# Minibinder variants against a phage tail assembly protein

The site on this phage tail assembly protein from Enterobacterales poses a problem of mixed chemistry. Its helices present methionine, leucine, valine and aromatic side chains, while the adjoining loops offer charges and exposed backbone. A binder has to cover the nonpolar surface while leaving each polar group either a partner or access to water.

Target sequence: MSESTEKFLLRYPYTTAGGQRIEELPLRRLAVRDMKRVMAANKDPANWDMPLIAAMVDLPVEDLDSMDLADYMVLTQRFQALSKLDDEPETVAES

The binder is a helical minibinder of 94 residues that meets the site mainly through helix 2.

Starting design: SLLEKLMKALERAAEKLWKKFEKTAETGTLEEIEDEANDAISKFILVFMQYYKMLKDPEDRERFLKFGEELGGKLNKEVMKKVAEARARDAAAN

The predicted pose of the binder on its target:
């Protein structure tokens, strides 16, 4: 059987403070409800990245604390890609 | 200025997201309309975050935040209005 579910395999598996072993994570589509929850709890948009990344991988935000930075940076890149528009890219003026 | 460029870029992003959603709202199934509504609002917020972080001046950030909240509120209201209309049409058809 073929699979279509996207998963993120950690390069550096780790154990959360609660004792849960993390070796792979789901990559979920963010819903508006996730956005609204983060926005209500955080007034400064500069602080939304980490809670939204946690929502994307279905973890409490504190469970990201022990993740290797290399893995977190990959998740950050995946998160940033969500903001790409499907329309034509902008044309940059050349003169 | 960078602030003015980002405000215009955010307006263009909102317009593009609305136009894409509106096309689906005219011809799509309820499921398609709900999915595109979620996509439009979520992508707007992500683009807003990306642009907000590019500003360094606190005063510019405050102006951009107010602008983005206003623009995003309008987009959200119009998108959710169309979703509600689509839900009503679907319920009446069943």
């Amino acid at each position: 059987m073929s699979e279509s579910t996207e998963k993120f395999l950690l390069r550096y598996p780790y154990t959360t403070a609660g004792g849960q072993r993390i070796e792979e994570l789901p990559l979920r589509r963010l819903a508006v409800r996730d956005m609204k929850r983060v926005m209500a709890a955080n007034k400064d948009p500069a602080n939304w990245d980490m809670p939204l990344i946690a929502a994307m991988v279905d973890l409490p935000v504190e469970d990201l604390d022990s993740m290797d930075l290399a893995d977190y940076m990959v998740l950050t890149q995946r998160f940033q890609a969500l903001s790409k528009l499907d329309d034509e890219p902008e044309t940059v003026a050349e003169s | 200025s960078l602030l003015e460029k980002l405000m215009k870029a955010l307006e263009r992003a909102a317009e593009k997201l609305w136009k894409k959603f509106e096309k689906t709202a005219e011809t799509g199934t309820l499921e398609e309309i709900e999915d595109e509504a979620n996509d439009a609002i979520s992508k707007f917020i992500l683009v807003f975050m990306q642009y907000y972080k590019m500003l360094k001046d606190p005063e510019d950030r405050e102006r951009f935040l107010k602008f983005g909240e206003e623009l995003g509120g309008k987009l959200n209201k119009e998108v959710m209005k169309k979703v509600a209309e689509a839900r009503a049409r679907d319920a009446a058809a069943n």

All structures and outcomes here are computational predictions, likely but not measured. Each round mutates the running best, initially the starting design, and is compared with it. Residues belong to the binder unless marked as the target's.

Round 1. Asn38→Met ranks worse and is set aside. Asn38, on helix 2, hydrogen-bonds to the backbone of target Leu30 and Val32. With methionine there, the binder cannot be placed reliably on the target. A thioether cannot reproduce the paired donor and acceptor of an amide, so the loss of these backbone bonds is the likely cause.

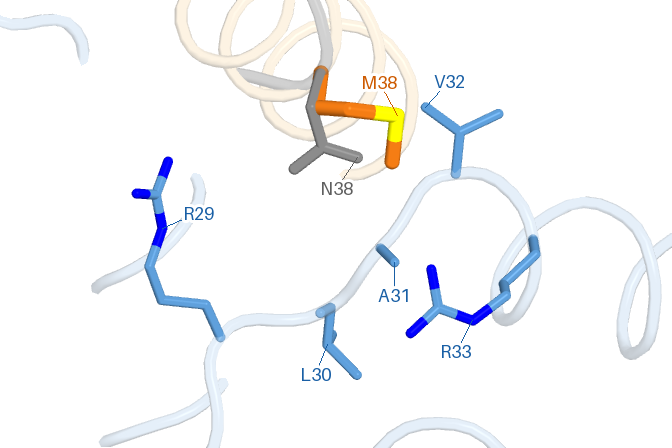
Asn38→Met laid onto the earlier design's pose, with the old side chain in gray, the new one in orange and target Arg29 through Arg33 in blue. The close-ups each come from a single predicted structure, whose polar contacts are dashed; the text follows the consensus of the predictions, so the two can differ.

Round 2. Ser42→Val is predicted to bind far better and becomes the running best. The serine, in the middle of helix 2, only grazes target Leu30, Ala31, Val32 and Met35, whereas valine packs against all four. Nearby, Lys43 gains a hydrogen bond to the backbone of target Lys84, and Met49 loses contact with target Leu52. The branched hydrocarbon probably fills a nonpolar hollow for which serine is too small and too polar.

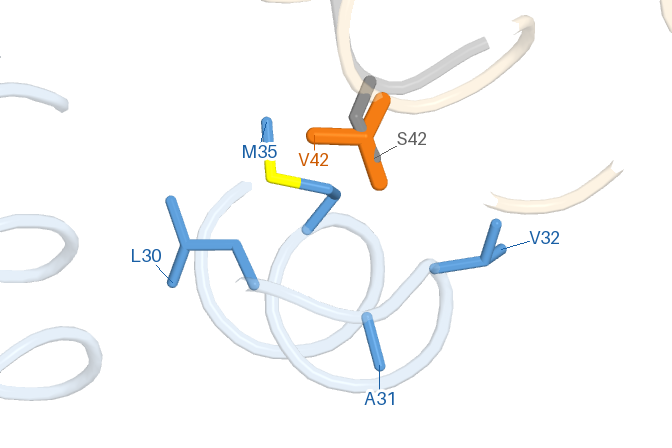
Ser42→Val with target Leu30, Ala31, Val32 and Met35.

Round 3. Tyr52→His ranks about the same, so tyrosine stays. Near the end of helix 2, Tyr52 hydrogen-bonds to target Asp44 and rests on target Pro45 and Ala46. The smaller histidine ring keeps only the proline contact. Lys53 also leaves target Ala46, while Met49 regains target Leu52. The tyrosine's hydrogen bond appears dispensable, perhaps because water can replace it.

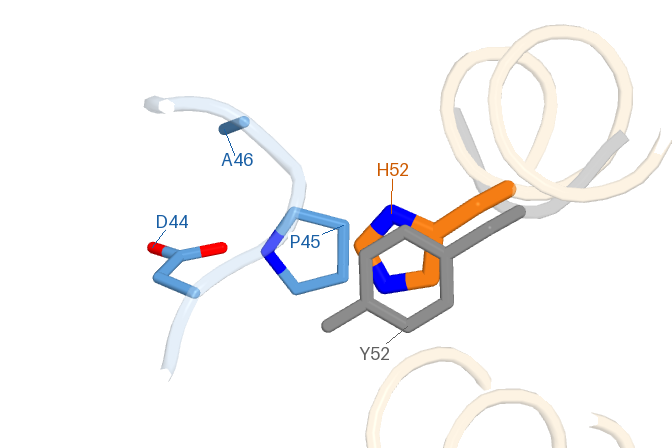
Tyr52→His beside target Asp44, Pro45 and Ala46.

Round 4. Lys5→Gln + Ala13→Pro + Ile41→Val is level with the running best by the score and is not kept. On helix 1, position 5 has no lasting target contact in either form, and Pro13 sits against target Leu85, which alanine only brushes. On helix 2, valine preserves the isoleucine's contact with target Val32. Met49 picks up target Leu52, and Gln50 hydrogen-bonds to target Ser83. These additions may be minor, or offset by the strain of a proline in a helix.

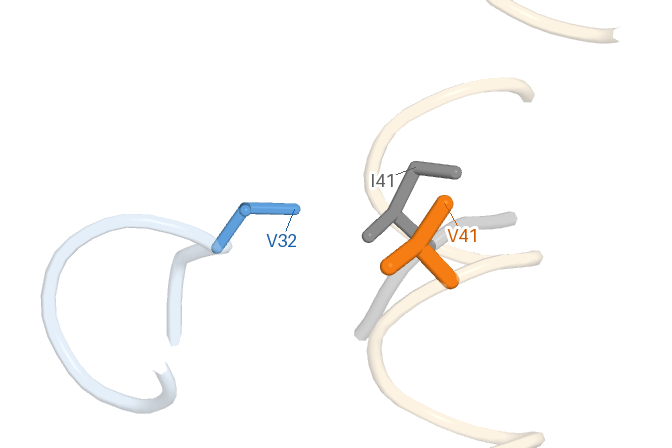
Ile41→Val next to target Val32.

Round 5. Met49→Glu leaves the ranking essentially unchanged, and methionine is retained. Met49, on helix 2, lies against target Trp48, Asp49 and Phe79. Glutamate still meets the tryptophan but brings its negative charge close to target Asp49. Less packing and neighbouring like charges would ordinarily carry a cost, so the contacts do not explain this result.

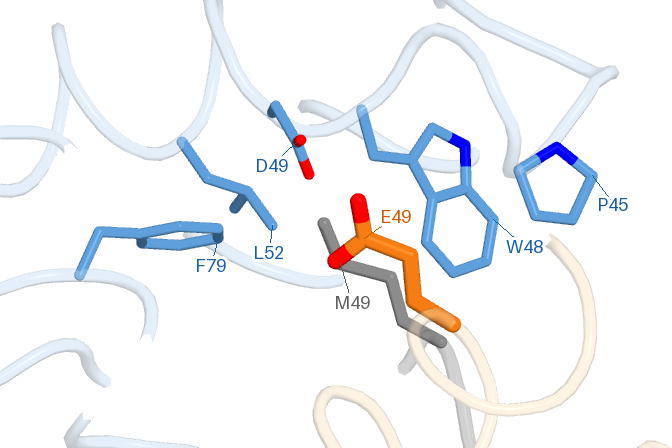
Met49→Glu among target Pro45, Trp48, Asp49, Leu52 and Phe79.

Round 6. Lys5→Ile + Ala13→Ile + Leu46→Trp is far inferior by the score and is dropped. Leu46, on helix 2, nestles among target Met35, Phe79, Leu82 and Ser83. Tryptophan keeps only the phenylalanine and reaches instead to target Leu52, Gln80 and Leu85. Asp35 loses its backbone hydrogen bond with target Arg29. Ile5 meets target Val92 and Met49 regains target Leu52, while Ile13 finds no steady partner. The indole may be too bulky for the leucine's pocket, though its effect is not isolated.

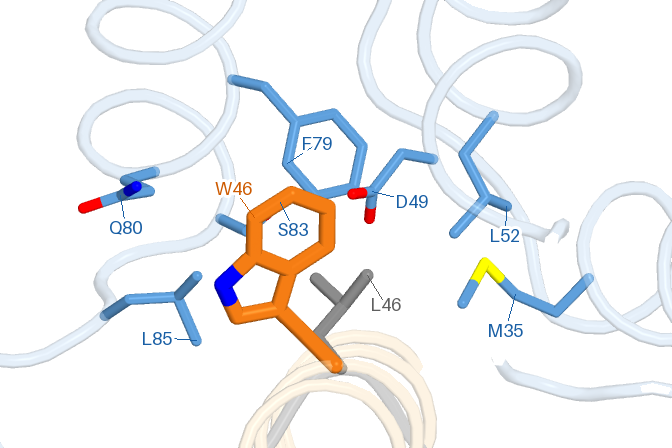
Leu46→Trp with target residues including Met35, Leu52, Phe79, Gln80 and Leu85.

Round 7. Ile41→Met + Lys43→Tyr + Val47→Ser is predicted to bind worse, and the running best stands. All three lie on helix 2. Met41 hardly reaches target Val32, the isoleucine's packing partner. Lys43 hydrogen-bonds to the backbone of target Leu82 and Lys84 and lies along target Ser83 and Leu85, whereas tyrosine merely skims target Leu82. Ser47 trades the valine's packing against target Ser83 and Leu85 for a hydrogen bond to the former's backbone. That bond probably cannot repay the combined losses.

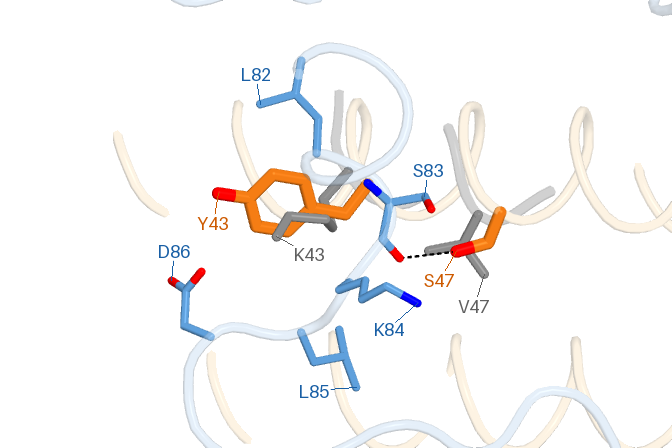
Lys43→Tyr + Val47→Ser alongside target Leu82 through Asp86.

Round 8. Lys20→Arg + Asn38→Leu + Leu46→Ser ranks far worse and is discarded. In the running best, Lys20 on helix 1 forms a salt bridge with target Asp86, Asn38 holds the target backbone, and Leu46 fills the space by target Met35 and Phe79. The variant has no trustworthy docked arrangement from which to read new contacts. Arginine conserves charge, so suspicion falls on the missing amide, as in round 1, and on a small hydroxyl side chain facing a nonpolar pocket.

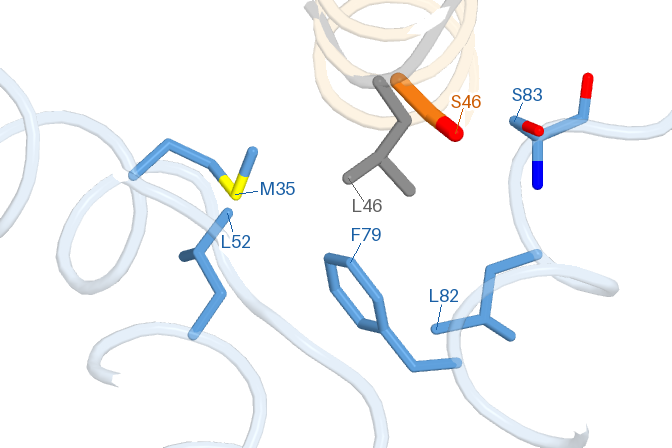
Leu46→Ser laid onto the earlier design's pose, with target Met35, Leu52, Phe79, Leu82 and Ser83.

Round 9. With Arg12→Phe + Leu46→Glu + Gln50→Ile, predicted binding is far worse, and nothing is carried forward. Phe12 gives helix 1 a contact with target Pro89 that arginine lacks, while position 50 on helix 2 remains at the fringe of contact. Glu46 still touches target Phe79 and hydrogen-bonds to target Ser83, but abandons target Met35 and Leu82. Asp35 stops packing against target Arg29, and Lys43 loses its bond to target Lys84. Stripping water from a carboxylate at position 46 is a plausible cost, although the other mutations may contribute.

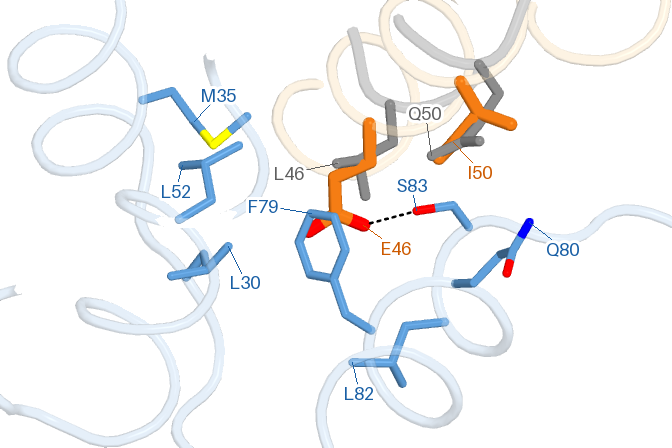
Leu46→Glu + Gln50→Ile with target residues including Met35, Phe79, Gln80, Leu82 and Ser83.

Round 10. Asp35→Tyr + Lys43→Met + Met49→Trp ranks far worse, leaving the running best in place. The original helix 2 residues supply a salt bridge to target Arg29, bonds to the backbone of target Leu82 and Lys84, and packing around target Trp48 and Phe79. The variant's position on the target is uncertain. Removing two charged side chains while adding a bulky ring could unsettle the whole helix, but the blame cannot be apportioned.

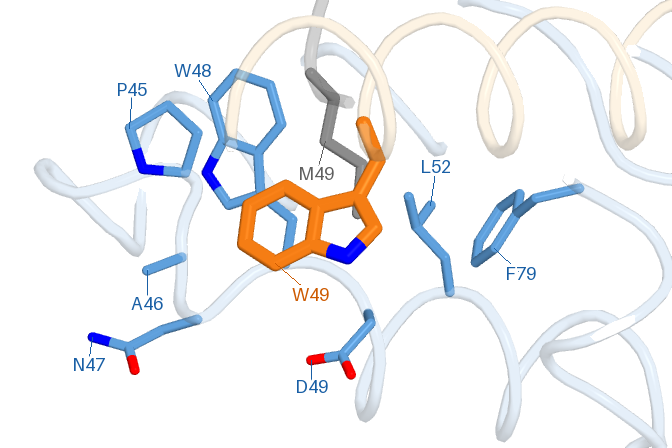
Met49→Trp with target Pro45 through Asp49, Leu52 and Phe79.

Round 11. Asp35→Glu is predicted to bind about equally well and is not adopted. Early in helix 2, Asp35 engages target Arg29 through packing, a salt bridge and a backbone hydrogen bond. Glutamate, one methylene longer, holds no persistent contact. The pairing therefore seems to add little net benefit, as is common for charges that water can readily solvate.

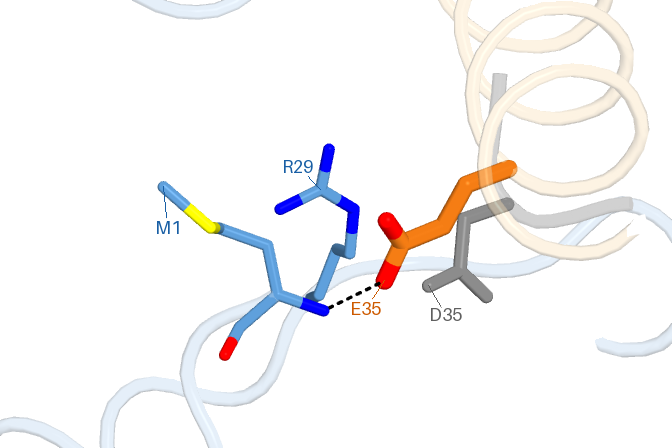
Asp35→Glu with target Met1 and Arg29.

Round 12. Leu2→Phe makes no appreciable difference by the score, so leucine remains. At the start of helix 1, leucine has no regular target partner, while phenylalanine leans on target Glu94. Both lie near chain ends, where mobility may leave an extra contact worth little.

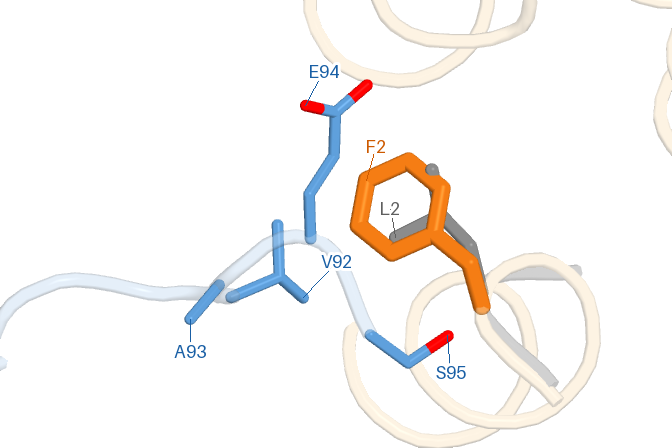
Leu2→Phe near target Val92, Ala93, Glu94 and Ser95.

Round 13. Asn76→Glu is superior by the score and joins Val42 in the running best. Asn76, on helix 3, makes no sustained contact with the target. The longer, negatively charged glutamate forms a salt bridge with target Lys36. The gain probably comes from pairing this charge from a neighbouring helix, without disturbing the packing along helix 2.

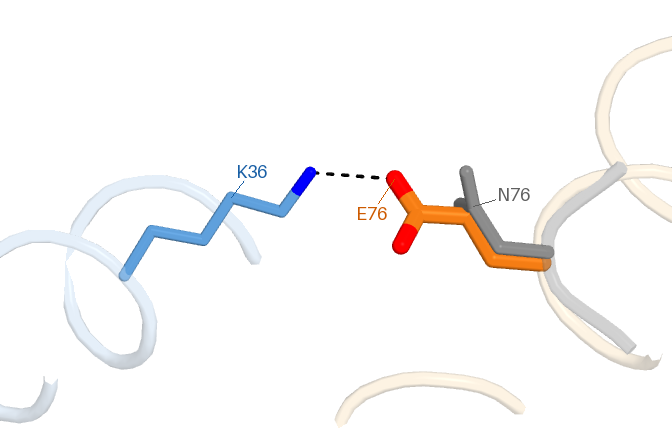
Asn76→Glu with target Lys36.

Round 14. Asp35→Ser ranks on a par with the new running best, and aspartate stays. Serine gives up the salt bridge and packing with target Arg29, but keeps the backbone hydrogen bond and makes another hydrogen bond to that arginine. Together with round 11, this suggests that position 35 does not need its salt bridge.

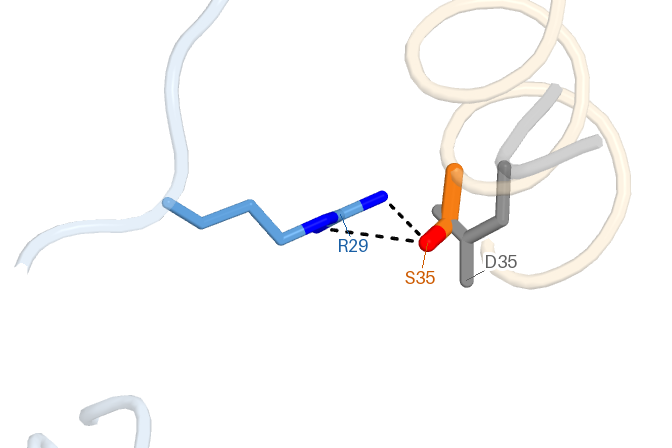
Asp35→Ser beside target Arg29.

Round 15. Lys5→Asn + Val42→Leu + Lys43→Met is predicted to bind far worse and is dropped. Position 5 stays out of steady contact. Leu42 keeps target Leu30 and Met35 but loses target Ala31 and Val32. Met43 stretches along target Leu82 through Leu85, without the lysine's hydrogen bond to the backbone of target Lys84. Leucine may be the wrong shape for the valine's hollow, the missing lysine donor may matter, or both.

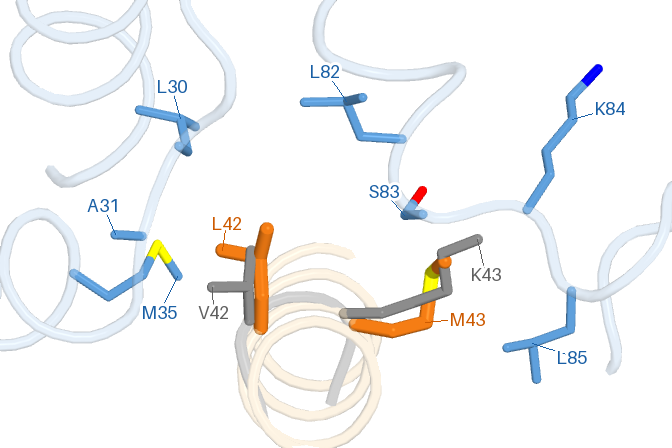
Val42→Leu + Lys43→Met with target Leu30, Ala31, Met35 and Leu82 through Leu85.

Round 16. Lys5→Tyr + Leu17→Ile + Gln50→Lys ranks better, and all three enter the running best. On helix 1, Tyr5 settles against target Val92, where lysine has no stable contact, while Ile17 largely gives up the leucine's packing with target Leu85. Gln50 only glances off target Asp49, Phe79 and Ser83, but Lys50 lies against target Ser83 and hydrogen-bonds to its backbone. A long chain ending in a donor plausibly suits that spot, though no mutation here can be credited alone.

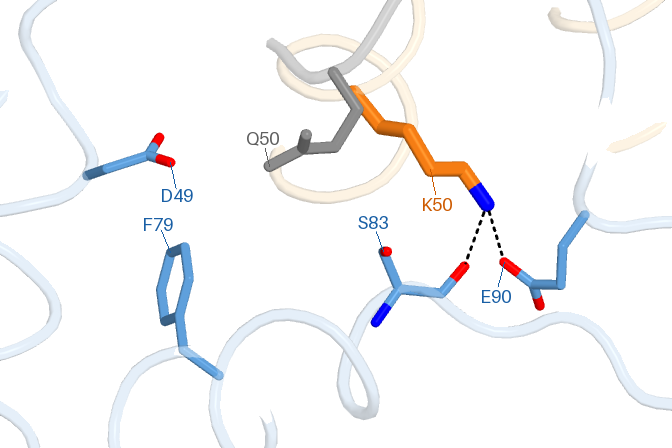
Gln50→Lys with target Asp49, Phe79, Ser83 and Glu90.

Round 17. Ile45→Pro is inferior by the score and is not kept. Ile45, central to helix 2, contacts target Met35, Met39 and Trp48, while proline reaches only the methionines. Lys43 loses its bond to target Leu82 and its packing with target Ser83, and Met49 leaves target Leu52, although Asn38 now touches target Arg29. Proline lacks a backbone NH, and these scattered changes suggest that it distorts the main binding helix.

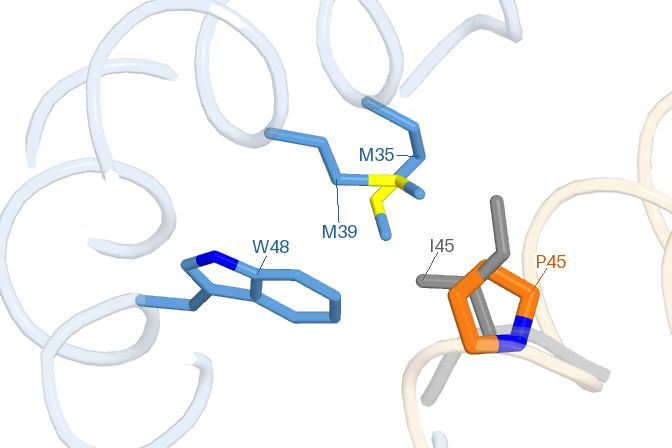
Ile45→Pro with target Met35, Met39 and Trp48.

The best design overall comes from round 16 and carries Lys5→Tyr + Leu17→Ile + Ser42→Val + Gln50→Lys + Asn76→Glu. It is predicted to bind far better than the start, and its interface is modelled with confidence.

Final design: SLLEYLMKALERAAEKIWKKFEKTAETGTLEEIEDEANDAIVKFILVFMKYYKMLKDPEDRERFLKFGEELGGKLEKEVMKKVAEARARDAAAN

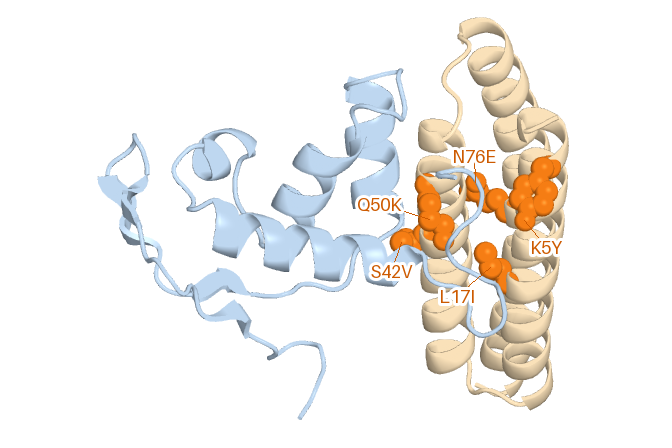
The whole final complex, with the target in pale blue, the binder in pale orange and the side chains that differ from the start as orange spheres.

The predictions favor a binder whose helix 2 presents a closely fitted nonpolar face. The clearest preference is for compact, branched valine at position 42, against target Leu30, Ala31, Val32 and Met35. Ile45 and Leu46 extend this face toward target Trp48 and Phe79, flanked by Ile41, Val47, Phe48 and Met49. Every variant replacing Leu46 ranks far worse, though each carries other mutations too.

Around that face, the predictions favor polar side chains with specific partners: an amide at position 38 for the backbone of target Leu30 and Val32, and glutamate at 76 for target Lys36. Lysines at 43 and 50, bonding to the backbone of target Leu82 through Lys84, and tyrosine at 5 have support only from combined mutations. Positions 2, 35, 49 and 52 tolerate the single substitutions tried, without gain. The predictions argue against a nonpolar residue at 38 and proline at 45 and, less directly, against enlarging Val42, replacing Lys43, or putting a bulky, charged or small polar side chain at 46.